# Minibinder design against a DUF4468 domain-containing protein

The target is a DUF4468 domain-containing protein.

Target sequence: MKKLLLFLTLSTIFVNAQSFKLSPDGIINEKDTAKNYIVLDFADKSQAELFKATRMYLQKQFNSPDNVISIVDNDQIVVNAVAKYAVSNLDYTYQDIYTFKDGKIKYQPTIKYLQTNSNYSSSKLPYRGFDGIYNDNGQLNRENLKEPLEKYLNSKLTQIKTGIQKELTDNNF

Starting minibinder: LSNLPLEYDPDMTNEEALEAIRIAADLAAQGDEEAEKAFDDLVQGLSQANGGNLTPDQVAFIDEQFAKVEAWKESQ

All structures and binding outcomes here come from computational prediction, not from measurement.

Round 1. The starting design, our first incumbent, receives V43F, Q44M and G51A. Binder V43 rests against target Y85, and G51 grazes target Y152. Binder Q44 hydrogen-bonds to the backbone of target A86 and P148 and leans on Y152. Predicted affinity decreases sharply, and no reliable complex emerges. Losing the glutamine's hydrogen bonds or crowding Y85 could be responsible, but the replacements cannot be judged separately.

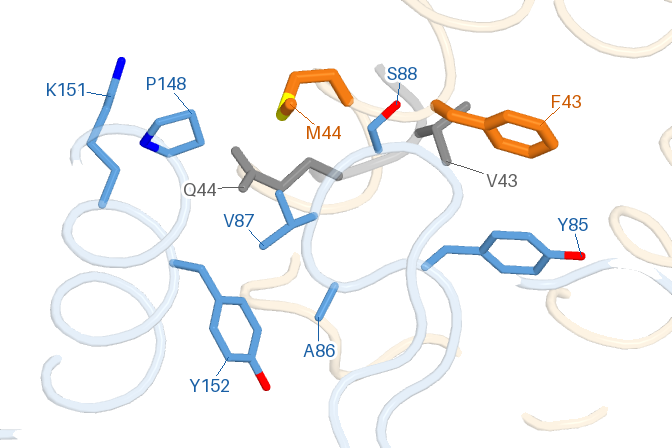
Binder Q44M and V43F near target Y85, A86, P148 and Y152, with old side chains gray, new ones orange and target residues blue. Dashes in these pictures mark polar contacts in a single prediction; only those that persist from model to model count as bonds in the text.

Round 2. D63F replaces an aspartate in the binder's third helix that hydrogen-bonds to target Y85. The change is predicted to impair binding severely. The variant has no dependable placement on the target, so the cause is uncertain, though the lost bond may matter in this setting.

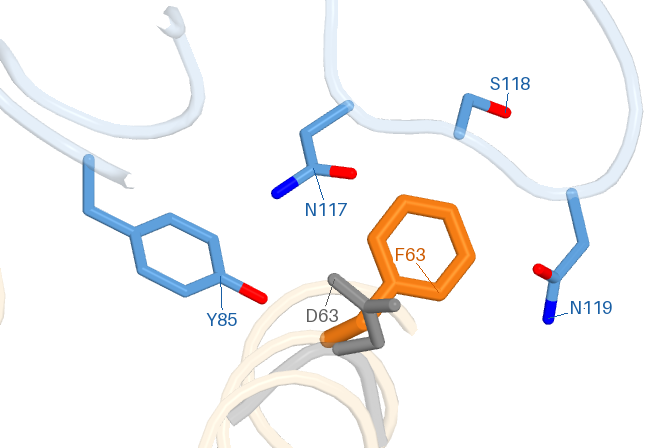
Binder D63F, overlaid on the incumbent's pose, beside target Y85, N117, S118 and N119.

Round 3. D40E, D41E and V59D arrive together. Binder D40 only brushes target S88, D41 forms a salt bridge with target K151, and V59 lies against target K84 and Y85, its backbone bonding to Y85. Predicted affinity increases, and this becomes the incumbent. The longer E40 hydrogen-bonds to S88, while E41 keeps the bridge. D59 adds a salt bridge to K84 and hydrogen bonds to target Y85 and N117. An acid beside a lysine is plausible chemistry, but the gain belongs to the trio.

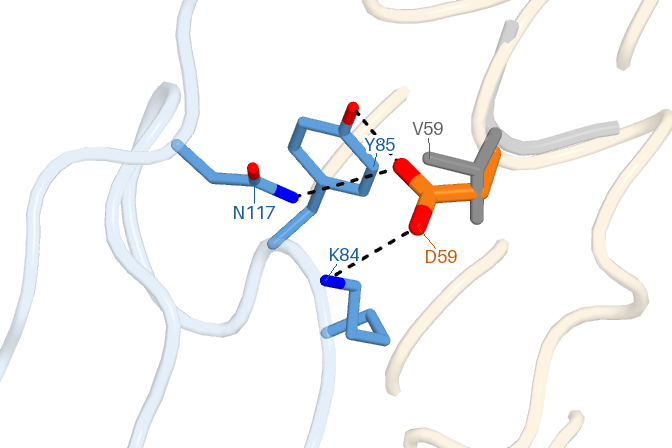
Binder V59D with target K84, Y85 and N117.

Round 4. S47L alters a second-helix serine that sits against target Y85 and hydrogen-bonds to target Y152 and the K84 backbone. This is expected to reduce affinity greatly, and no credible bound arrangement is found. Leucine has no hydroxyl for those bonds and is probably too bulky for the space.

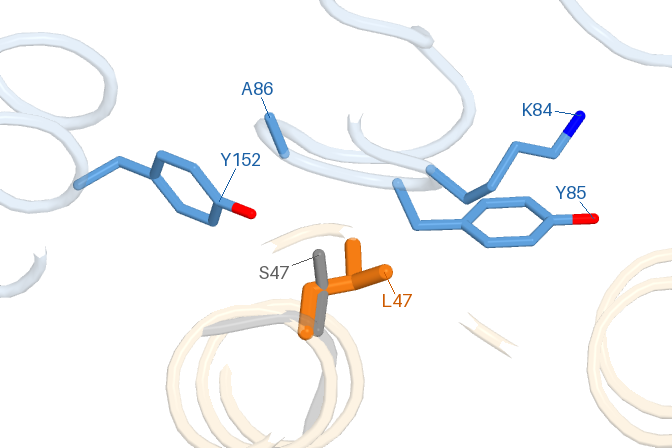
Binder S47L, overlaid on the incumbent's pose, among target K84, Y85, A86 and Y152.

Round 5. Q44G removes the side chain that bonds to the backbone of target A86 and P148. Predicted affinity falls steeply. Glycine merely skims target Y85, and binder S47 loses its contacts with target Y85 and Y152. The glutamine seems to hold this stretch of helix in position, and glycine may also loosen the helix itself.

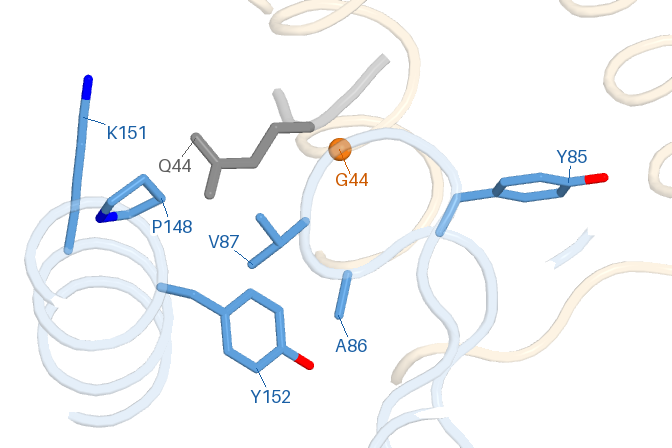
Binder Q44G near target Y85, A86, P148 and Y152.

Round 6. D63N swaps an acid for its amide. In the incumbent, binder D63 hydrogen-bonds to target N119 and, through its backbone, to target Y85. The replacement is predicted to improve binding and is carried forward. The asparagine only lightly touches target Y85, N117 and N119, so the contacts do not explain the gain. Removing a negative charge one turn from binder D59 may help.

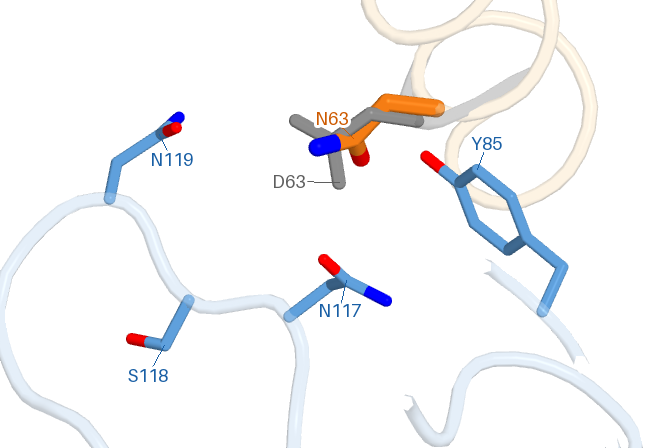
Binder D63N beside target Y85, N117, S118 and N119.

Round 7. Q44L puts leucine in place of the glutamine that bonds to the backbone of target A86 and P148 and leans on Y152. A large decrease in affinity is predicted. Leucine lies against target K151 and Y152 but cannot make either hydrogen bond. Since glycine also fares badly, the polar tip appears to matter more than filling the space.

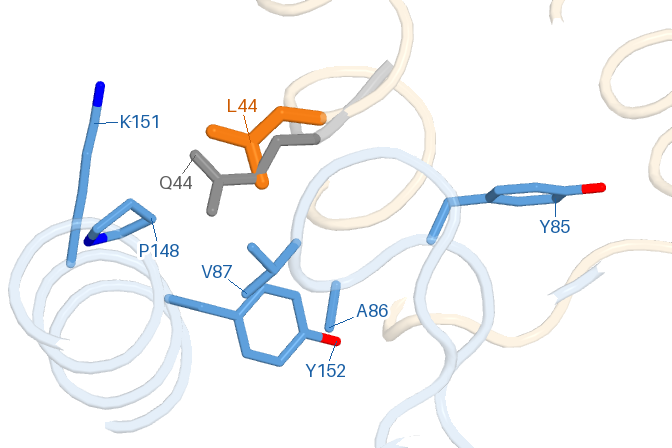
Binder Q44L near target A86, P148, K151 and Y152.

Round 8. N63F replaces the binder asparagine that grazes target Y85, N117 and N119. It is expected to enhance affinity, and the variant takes over as incumbent. The ring lies across target N117, S118 and N119, and the residue's backbone bonds to Y85. Binder E70 also gains hydrogen bonds to target N89 and S118. Phenylalanine here was strongly disfavored in round 2, and the two variants differ only by E40, E41 and D59. Perhaps D59 now secures Y85, freeing position 63 to cover the neighboring loop.

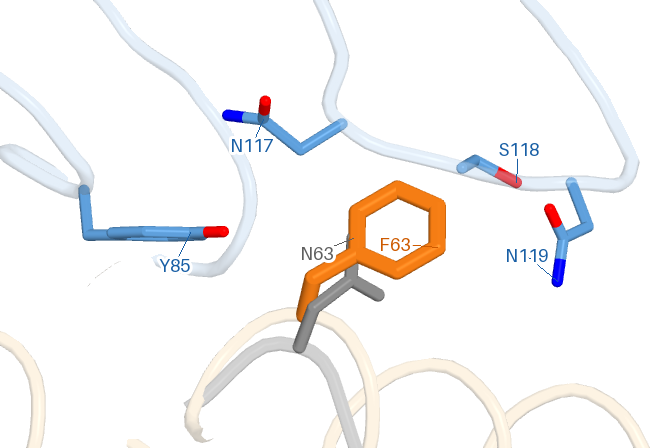
Binder N63F beside target Y85, N117, S118 and N119.

Round 9. L54V shortens a binder loop residue that rests on target K84 and Y85. Predicted affinity decreases. Valine still meets K84 but no longer Y85, and the backbone bonds from binder G52 to target Y152 and from binder F63 to Y85 disappear. Leucine's extra reach probably helps seat the loop.

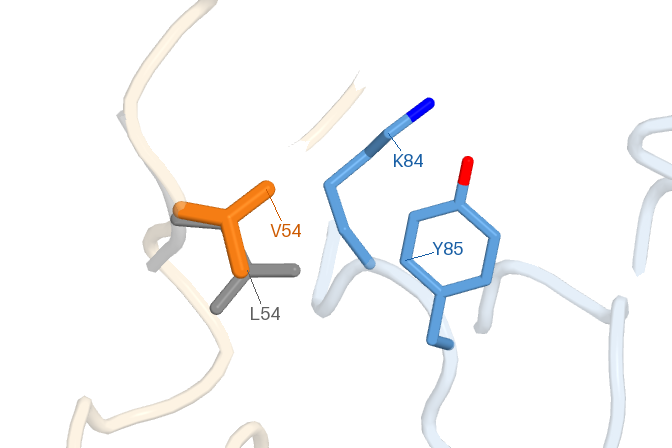
Binder L54V with target K84 and Y85.

Round 10. This round combines Q44H, Q48H and L54F. Binder Q44 bonds to the backbone of target A86 and P148, and L54 rests on target K84 and Y85. Binder Q48 runs along target Y152, S155, K156 and Q159, hydrogen-bonding to the last. The set is predicted to impair binding. H44 makes only glancing contacts, and H48 keeps just a backbone bond to Q159. F54 retains leucine's partners and adds a backbone bond to target N63. The lost glutamine contacts are the likelier cause, though no replacement is isolated.

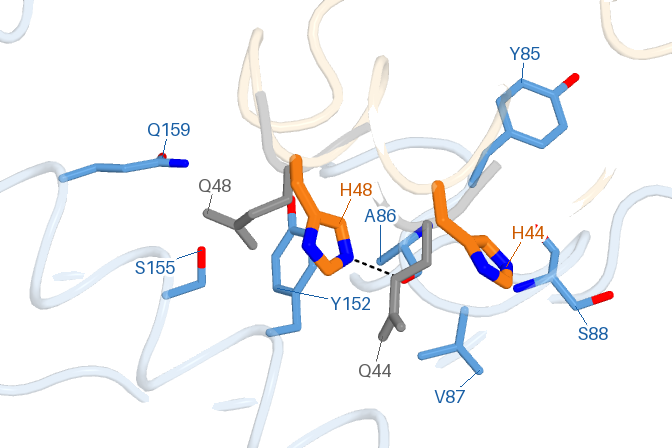
Binder Q48H and Q44H near target Y85, A86, Y152, S155 and Q159.

Round 11. F66I changes a third-helix ring that covers target Y85, S88 and N89. This is expected to reduce affinity. Isoleucine keeps Y85 and N89 but misses S88, binder E40 lets go of S88 too, and binder Q44 trades its bond to target A86 for one to the S88 backbone. The broad ring likely fits this loop better than a branched side chain.

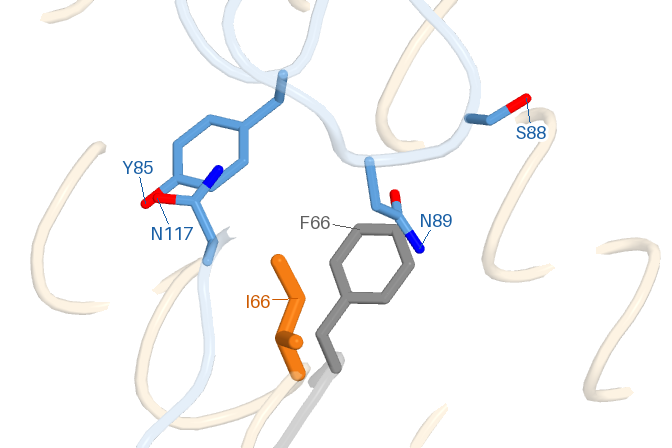
Binder F66I with target Y85, S88, N89 and N117.

Round 12. D59F replaces the binder aspartate that pairs with target K84 and hydrogen-bonds to target Y85. Predicted affinity drops heavily, with no trustworthy complex to inspect. A ring can supply neither the charge nor the side-chain hydrogen bond, and may simply be too large.

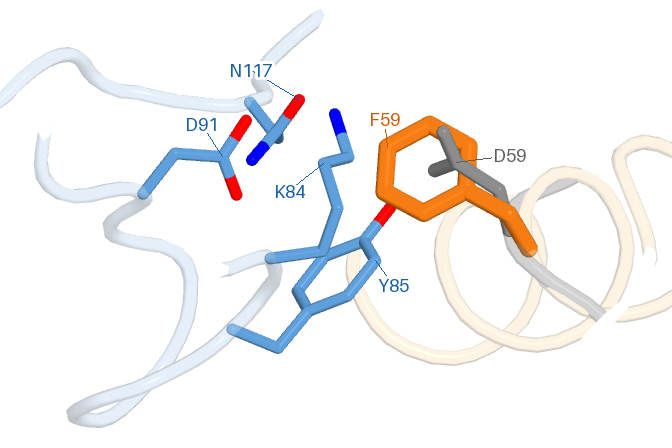
Binder D59F, overlaid on the incumbent's pose, near target K84, Y85, D91 and N117.

Round 13. Next come E41H, S47Q and I62T. Binder E41 by now has no stable partner, S47 bonds to target Y152 and the K84 backbone, and both S47 and I62 touch target Y85. Together they are predicted to impair binding severely, leaving the placement unresolved. Glutamine may overfill position 47, as leucine seemed to, but the other replacements could contribute.

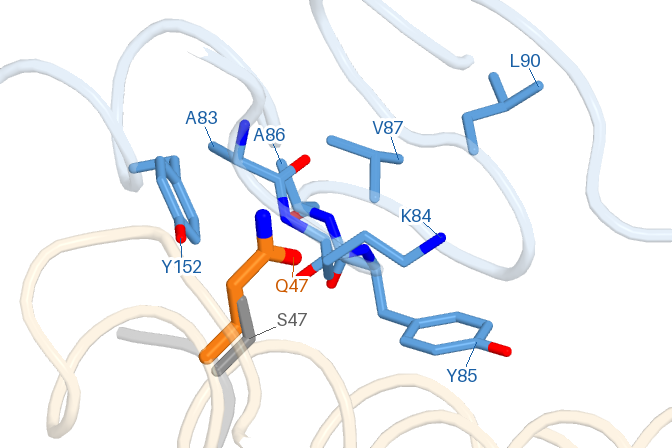
Binder S47Q, overlaid on the incumbent's pose, among target K84, Y85, A86 and Y152.

Round 14. G52L and N53Y alter the binder's loop, and A71I its third helix. G52 makes backbone bonds with target K84 and Y152, N53 bonds to the target Q61 backbone and rests on F62, and A71 grazes target Y120. Predicted affinity decreases sharply, and no convincing complex forms. The turn may need glycine's flexibility, though this combination cannot establish that.

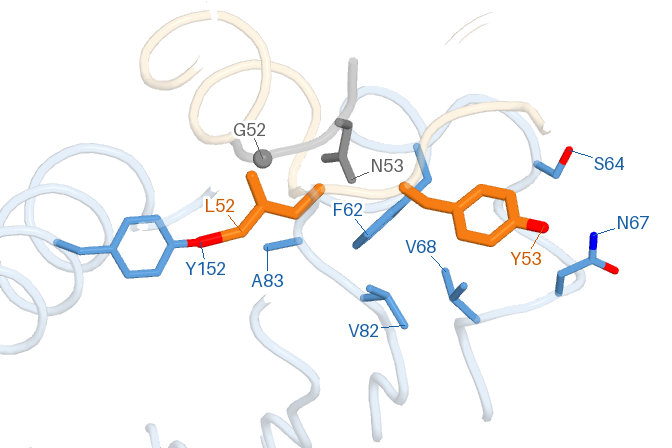
Binder G52L and N53Y near target F62, V82, A83 and Y152.

Round 15. N53I changes only the loop asparagine that bonds to the target Q61 backbone and touches F62. Predicted affinity is essentially unchanged, and the incumbent stays. Isoleucine keeps the F62 contact without the hydrogen bond, suggesting that the bond is dispensable or that nonpolar contact compensates.

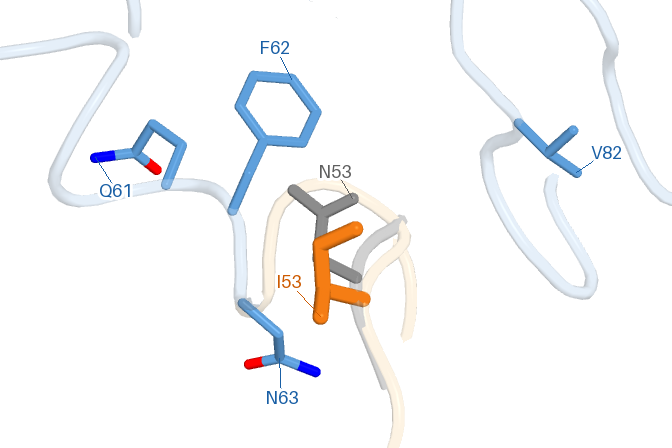
Binder N53I beside target Q61, F62, N63 and V82.

Round 16. S47I, F66T and E70W are made together. Binder S47 bonds to target K84 and Y152, F66 covers target Y85, S88 and N89, and E70 bonds to target N89 and S118 while touching Y120. The combination is expected to reduce affinity greatly, and its bound position is uncertain. Positions 47 and 66 have each proved sensitive alone, so little can be concluded about the tryptophan.

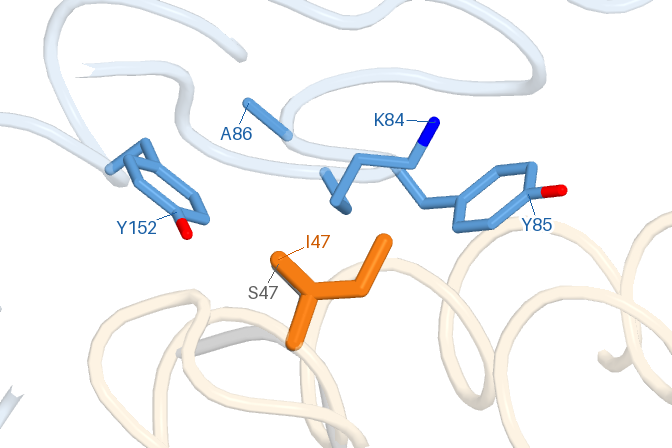
Binder S47I, overlaid on the incumbent's pose, among target K84, Y85, A86 and Y152.

Round 17. L54W enlarges the loop leucine resting on target K84 and Y85. Predicted affinity decreases by a wide margin. Tryptophan keeps both partners and adds a bond to the K84 backbone, but binder V43 and F63 lose contacts with Y85, and binder E70 loses its bond to target N89. The large ring probably disturbs its neighbors, making leucine a better size than either tryptophan or valine.

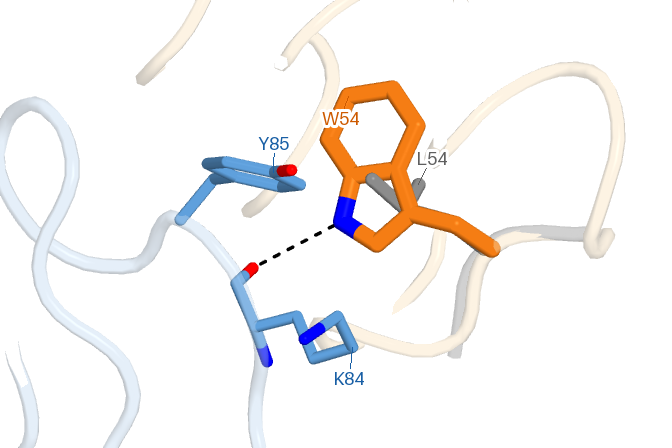
Binder L54W with target K84 and Y85.

The best design is the incumbent from round 8. It carries D40E, D41E, V59D and D63F, has a confidently modelled interface, and is predicted to bind far better than the start.

Final sequence: LSNLPLEYDPDMTNEEALEAIRIAADLAAQGDEEAEKAFEELVQGLSQANGGNLTPDQDAFIFEQFAKVEAWKESQ

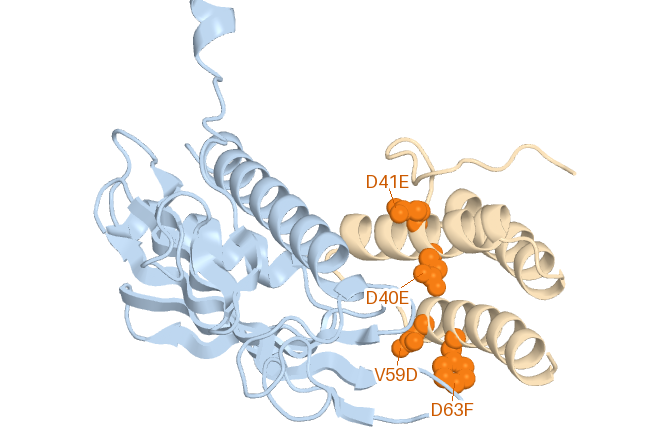
The final complex, with the target pale blue, the binder pale orange and side chains that differ from the start as orange spheres.

The predictions favor a binder that closely surrounds target Y85, using V43, S47, L54, D59, I62 and F66. Within that group, they prefer a small hydroxyl at 47, a medium hydrophobic side chain at 54, an acid facing target K84 at 59 and an aromatic ring at 66. Glutamine at binder 44 is favored for its bonds to the target backbone. Phenylalanine at binder 63 suits the target's N117 to N119 loop, but only in the background containing E40, E41 and D59.

Binder E40, Q48, G52 and E70 add hydrogen bonds, although none was varied alone, and position 53 accepts either asparagine or isoleucine. The predictions argue against extra bulk at 47, a much larger or smaller residue at 54, and giving up the polar side chains at 44 or 59 for hydrophobic ones.